# Nanobody replacements against a Halieaceae polyhydroxyalkanoic acid system protein

Target sequence, possibly a single domain: MSDIRLSRTHSLSSEEREVVMSALVEYLVETLNATVKRSTDRVTFRGKGYGGHVTLDAGTVEGSVRLGGMMKPLKGVISREIGKVLDNYLGAP

Starting nanobody (VHH): QVQLQESGGGLVQAGGSLRLSCAASGRTSGIITYGWFRQAPGKEREFVAAVFTVANMSYNADSVKGRFTISRDNAKNTVSLQMNSLKPEDTAVYYCAAAERIVTTAEYFDYWGQGTQVTVSS

Folding the sequences together gives this model.
């Protein structure tokens, strides 16, 4: 069960998708100190009080985040910040 | 409100080198992509190279791969295009561009410089 689910369409080329995935991995590791596992279309991550995955394929991005008890009250704020990051990486819907 | 100013264009012999610079000013904190495009007479603007503020990577069009290198100097807020092994078909107006998203397609770039002419003689 996840606390935050997201799904959005996009028109990114394969090259642009690689940049997005690389930027996401760098952010998770360097800024959030998460443990990250990456495959071709998917990033799985785990950090203190959170974990989840992001899948970015040819036409959609889908993601799921589970929050620990201390972070659950911040679900709304975290969801809105994820939306802003998606706008920056993918462009506004 | 981002302004881009290109410099470094000129006339150069085939096989030679040239370095273009692009100074960015204004509200640059939201910029995610800096790129170079070029346009020869009668042709559409063509992507050349891009560098991203959110990742340690750059991307070059196949036609310039191995010959051109895009780089960014965060301290000076400048983007450069080192152009080596120049060919007559590289002759074009070169434009610096910036976008507030990850992109390499011209129509999604928000800010553009005025362009600088590069002419490669045979």
């Amino acid at each position: 069960m996840s606390d935050i689910r997201l799904s959005r369409t996009h028109s990114l080329s394969s090259e642009e998708r690689e940049v997005v995935m690389s930027a996401l991995v760098e952010y998770l590791v360097e800024t959030l100190n998460a443990t990250v596992k990456r495959s071709t279309d998917r990033v799985t991550f785990r950090g203190k009080g959170y974990g989840g995955h992001v899948t970015l394929d040819a036409g959609t991005v889908e993601g799921s985040v589970r929050l620990g008890g201390m972070m659950k009250p911040l679900k709304g704020v975290i969801s809105r910040e994820i939306g802003k990051v998606l706008d920056n990486y993918l462009g506004a819907p | 409100q981002v302004q881009l100013q290109e410099s470094g264009g000129g006339l150069v012999q085939a096989g030679g080198s040239l370095r273009l610079s692009c100074a960015a000013s204004g509200r640059t904190s939201g910029i995610i992509t800096y790129g170079w495009f070029r346009q020869a007479p009668g042709k559409e603007r063509e992507f050349v190279a891009a560098v991203f503020t959110v990742a340690n990577m750059s991307y070059n069009a196949d036609s310039v791969k191995g010959r051109f290198t895009i780089s960014r100097d965060n301290a000076k807020n400048t983007v450069s295009l080192q152009m080596n092994s120049l060919k007559p078909e590289d002759t074009a107006v070169y434009y610096c561009a910036a976008a507030e998203r990850i992109v390499t397609t011209a129509e999604y770039f928000d800010y553009w410089g005025q362009g600088t002419q590069v002419t490669v003689s045979s």

The site on this polyhydroxyalkanoic acid system protein comprised two helical stretches, E15 to E26 and D87 to L90, and the neighbouring loop residues S11 to S13 and G91. Numbering is sequential along each chain and follows no antibody scheme. All structures and binding effects here were computed, not measured.

Each mutant carried one nanobody replacement and was compared with the incumbent, the best design up to that point.

## Y to P at position 59

Y59 in CDR2 hydrogen bonded to target E15 and rested against it. With P there, predicted binding got better, and the mutant became the incumbent. P59 still touched E15 without the hydrogen bond, and binder M57 gained contact with target E18. Proline's rigid ring may have steadied this end of CDR2.

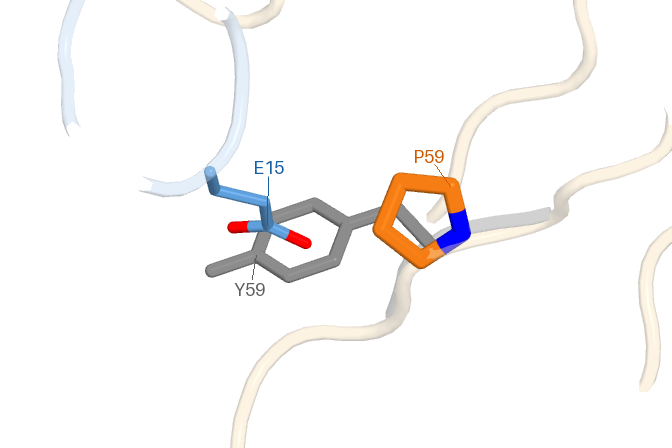
Y to P at position 59 beside target E15, with the old side chain gray, the new one orange and the target blue. Throughout, dashed lines are the polar contacts of just the one model drawn; the text follows the consensus of the predictions, so the two can differ.

## I to L at position 32

I32 in CDR1 lay against target N88. Following its replacement by L, the complex showed greatly impaired binding in the model. No reliable binding arrangement emerged. The two side chains are isomers, so the position of the branch probably mattered.

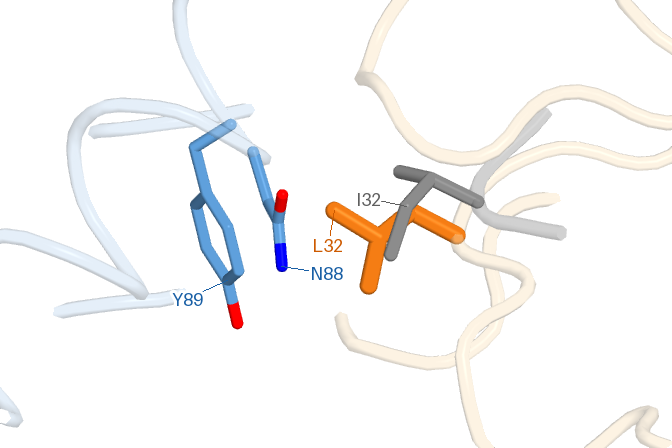
I to L at position 32, with target N88 and Y89.

## I to G at position 32

The same isoleucine, in contact with target N88, was replaced by G. Predicted binding by this mutant trailed far behind that of the incumbent. The model could not place the nanobody with confidence. Removing the side chain likely cost both the N88 contact and support for the loop.

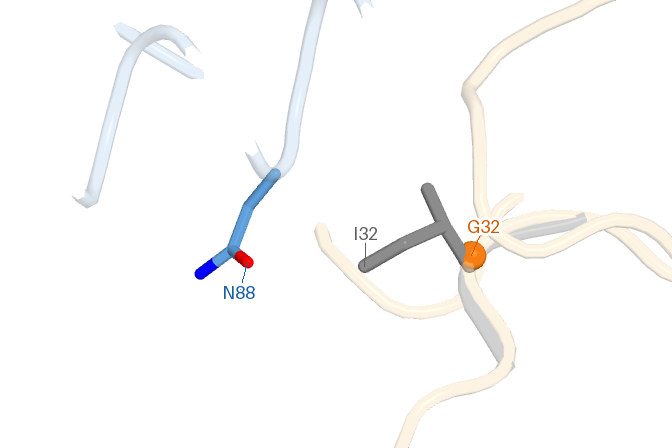
I to G at position 32, overlaid on the earlier design's pose, with target N88.

## G to S at position 30

G30 in CDR1 had no consistent contact with the target. Replacing it with S left the computed hold on the target about as it was, and the incumbent stayed. S30 made no lasting contact either, which probably explains the indifference.

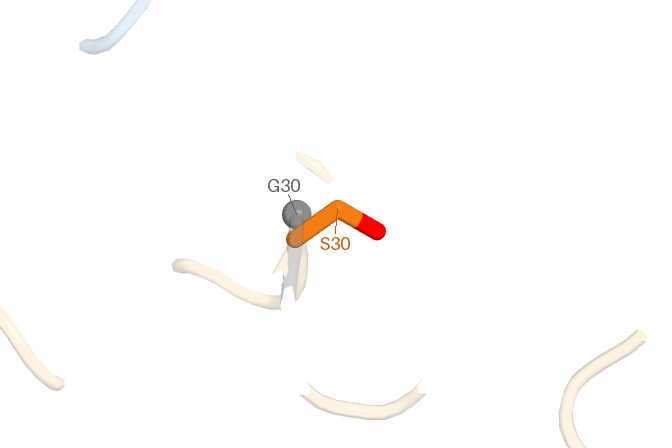
G to S at position 30, with no target residue near enough to draw.

## V to F at position 54

V54 in CDR2 sat against target A23 and Y89. Replacement by F sharply weakened predicted affinity. No dependable model of the complex resulted, perhaps because the aromatic ring was too large for the space between the two helical stretches.

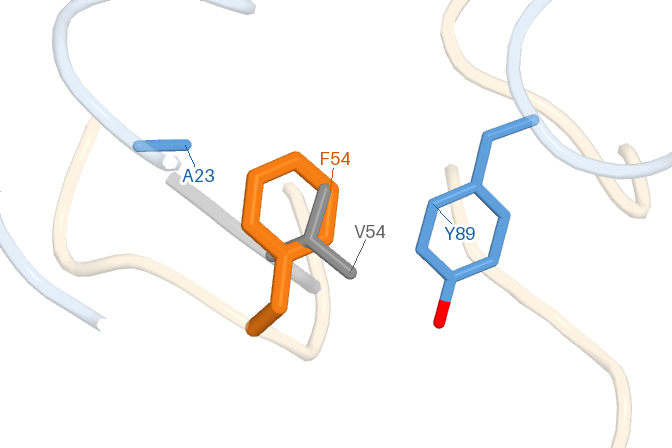
V to F at position 54, with target A23 and Y89.

## E to K at position 100

E100 in CDR3 only grazed target D87 and N88. When K was put in its place, binding was expected to strengthen, and this mutant took over as incumbent. K100 grazed the same residues, so direct contacts did not explain the gain. Reversing the charge may have relieved repulsion from acidic D87.

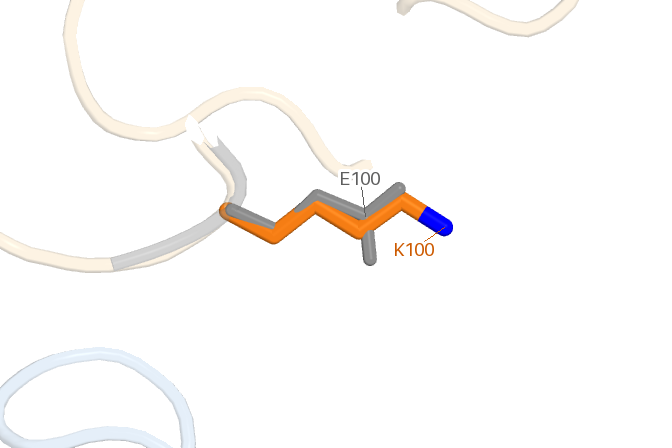
E to K at position 100, with no target residue near enough to draw.

## M to I at position 57

M57 in CDR2 stretched across target E18, V19 and S22. With I instead, predicted binding got worse. I57 reached only V19, and binder V54 lost contact with target A23. The shorter, branched side chain apparently could not span as much of the helix.

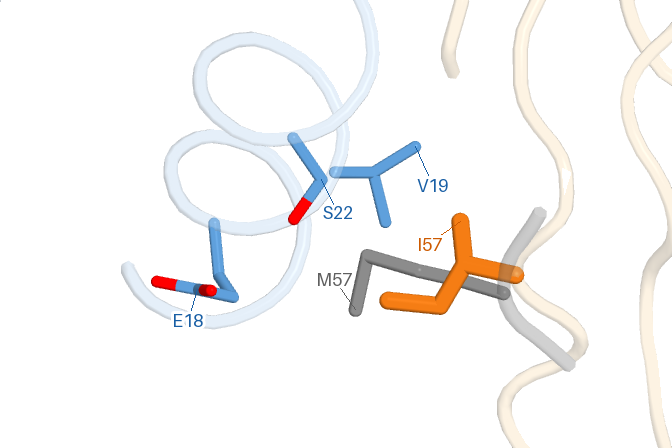
M to I at position 57, with target E18, V19 and S22.

## I to L at position 32, alongside P59 and K100

I32, still against target N88, was replaced by L in the updated incumbent. Following this replacement, the modelled complex showed severely impaired binding. Once more there was no trustworthy placement, suggesting that K100 had not relaxed the preference for isoleucine's shape.

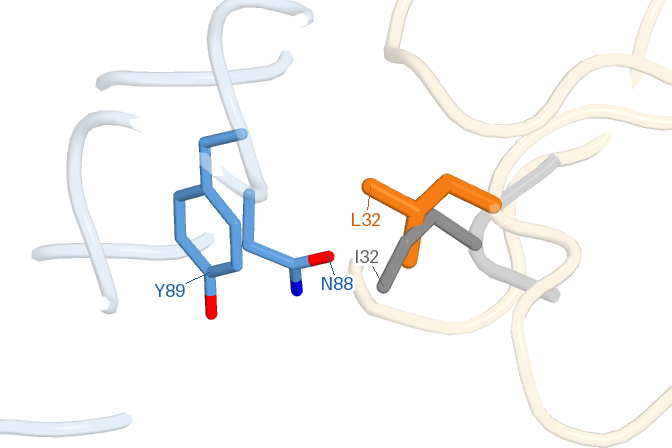
I to L at position 32, with target N88 and Y89.

## A to G at position 55

A55 in CDR2 pressed against target A23. Computed binding by the G mutant fell well short of the incumbent's. G55 merely brushed A23 and E26, although binder N56 gained packing against E26. The lost methyl group had probably filled a snug nonpolar space, and glycine may also have loosened the loop.

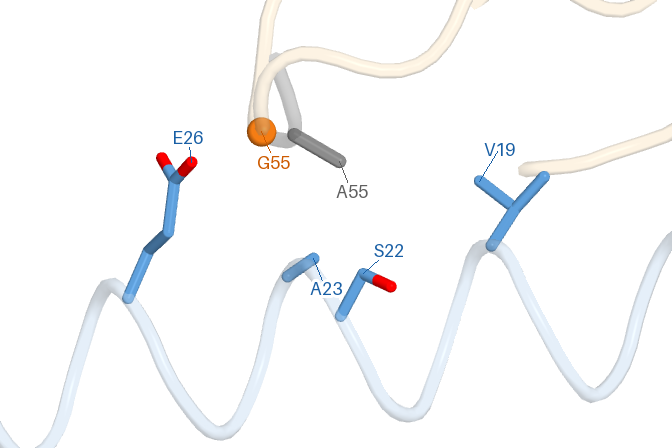
A to G at position 55, with target V19, S22, A23 and E26.

## V to A at position 103

V103 in CDR3 made only marginal contact with target E16. Replacement by A left the predicted hold tighter, giving a new incumbent. A103 remained marginal, but binder R101 gained a salt bridge to target E16 and binder Y108 a hydrogen bond to target S11. Binder V54 lost target A23, and M57 lost E18. The smaller side chain may have let CDR3 settle into better polar contacts.

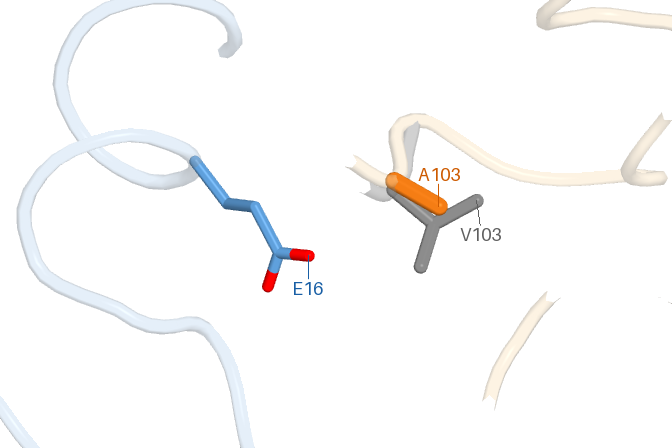
V to A at position 103, with target E16.

## M to K at position 57

M57 now lay on target V19 and S22. Replacement by K left predicted affinity roughly as it was, so M was retained. K57 kept both contacts, and binder N56 gained packing against target E26. Lysine's long, unbranched chain could probably stand in for methionine where isoleucine could not.

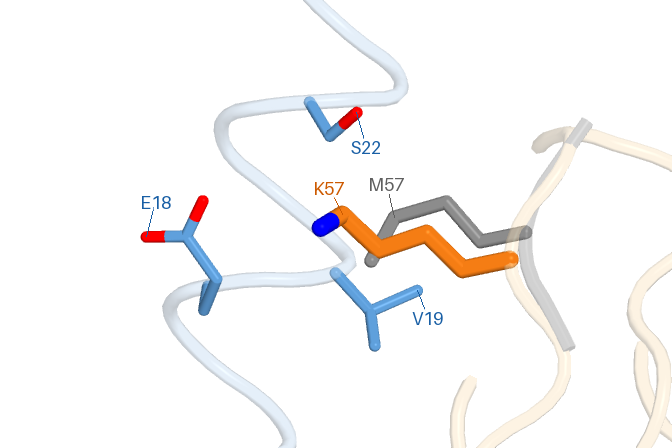
M to K at position 57, with target E18, V19 and S22.

## Y to H at position 108

Y108 in CDR3 hydrogen bonded to target S11. With H in its place, binding was predicted to strengthen, and the mutant became the incumbent. H108 gave up S11, instead hydrogen bonding to target E16 and lying against it. The smaller ring, with its NH donor, seemed well suited to that carboxylate.

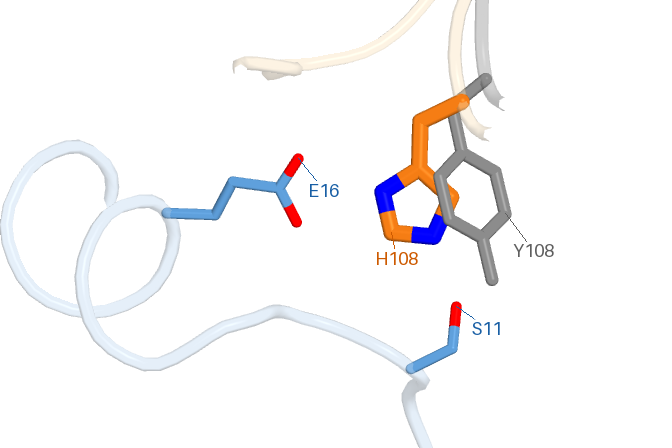
Y to H at position 108, with target S11 and E16.

## I to Q at position 102

I102 in CDR3 nestled against target V19, V20 and Y89, and its backbone hydrogen bonded to that of Y89. With Q there, predicted binding got much worse. The model found no convincing way to seat the nanobody. A polar amide was probably a poor match for this hydrophobic patch.

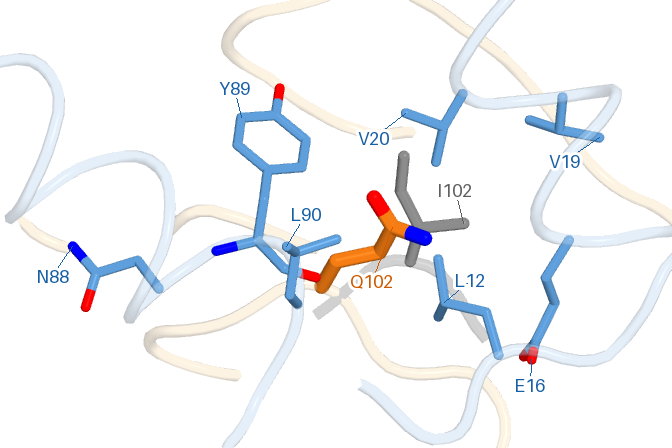
I to Q at position 102, with target residues including V19, V20 and Y89.

## K to I at position 100

K100 only skimmed target D87, N88 and G91. Following replacement by I, the complex showed essentially unchanged binding in the model, and K stayed. I100 skimmed D87 and N88. Since an uncharged residue did about as well, the earlier gain probably came from losing glutamate more than from adding a positive charge.

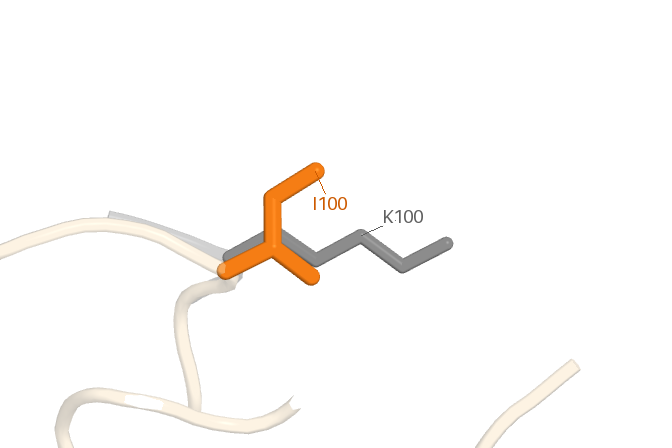
K to I at position 100, with no target residue near enough to draw.

## T to G at position 105

T105 in CDR3 hydrogen bonded to target E16 through both backbone and side chain. Predicted binding by the G mutant resembled that of the incumbent, which was kept. G105 preserved the backbone bond, suggesting that the threonine hydroxyl added little.

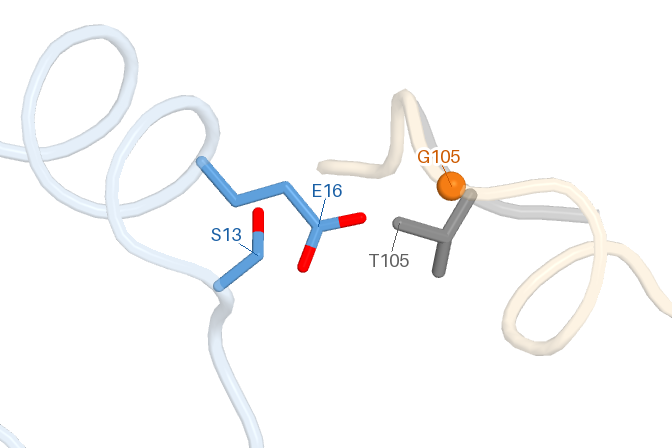
T to G at position 105, with target S13 and E16.

## R to I at position 101

R101 in CDR3 formed a salt bridge with target E16 and lay along L90 and G91. Replacement by I left the computed hold far looser. I101 touched Y89 and L90, while binder T105 gained packing on target E16 and H108 on L12. These contacts apparently could not make up for arginine's charge and reach.

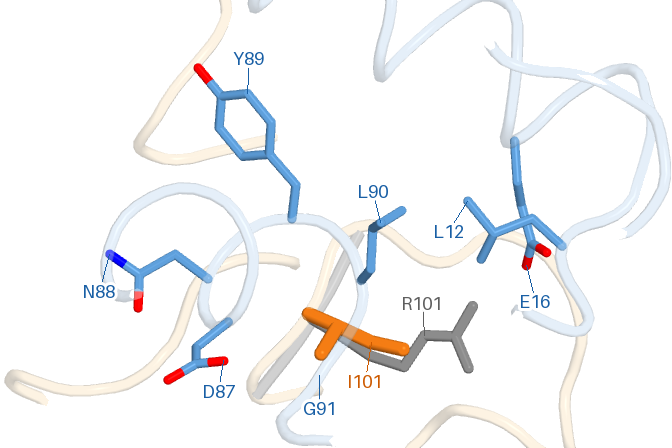
R to I at position 101, with target residues including E16, Y89, L90 and G91.

## A to P at position 103

A103 was scarcely in contact with target E16. Replacement by P greatly weakened predicted affinity. No credible complex was obtained. Proline restricts the backbone and lacks an amide hydrogen, so it may have distorted the stretch carrying R101 and I102.

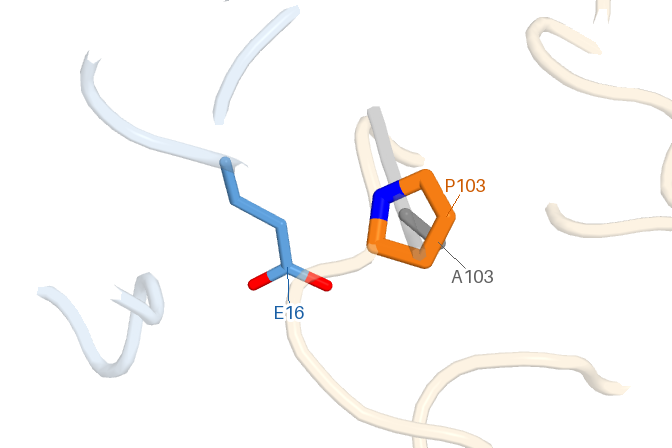
A to P at position 103, overlaid on the earlier design's pose, with target E16.

## The resulting design

The best design carried four replacements: Y to P at position 59, E to K at position 100, V to A at position 103 and Y to H at position 108. Its predicted binding was far better than that of the starting nanobody, and its interface was modelled with confidence.

Final sequence: QVQLQESGGGLVQAGGSLRLSCAASGRTSGIITYGWFRQAPGKEREFVAAVFTVANMSPNADSVKGRFTISRDNAKNTVSLQMNSLKPEDTAVYYCAAAKRIATTAEHFDYWGQGTQVTVSS

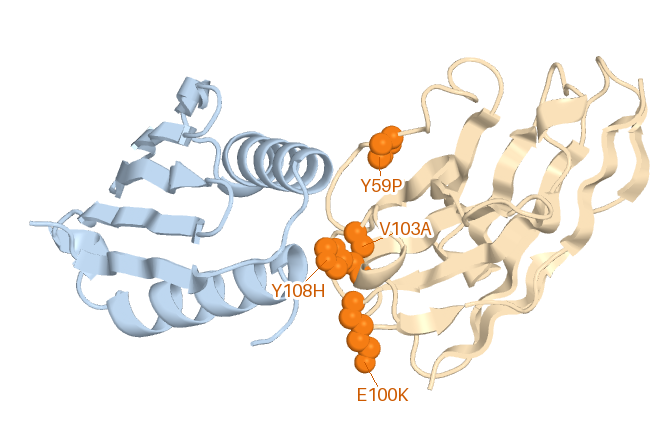
The whole final complex, with the target pale blue, the binder pale orange and the side chains that differ from the start as orange spheres.

## What the target wants from a binder

The predictions favored closely fitted nonpolar side chains: binder I102 on target V19, V20 and Y89, I32 on N88, V54 on Y89 and A55 on A23. Position 57 suited a long, unbranched chain, M or K, over target V19 and S22. Binder F52 on target V19 and the N56 backbone bond to E26 persisted but were not tested.

Target E16 was the polar hub, with a salt bridge from binder R101 and hydrogen bonds from H108, T105 and the T104 backbone. The predictions also favored alanine at position 103, proline at 59 and a non-acidic residue at 100, while 30 and 105 tolerated the small residues tried.

They argued against L or G at position 32, aromatic bulk at 54, G at 55, I at 57, trading away the arginine at 101, a polar side chain at 102 and proline at 103.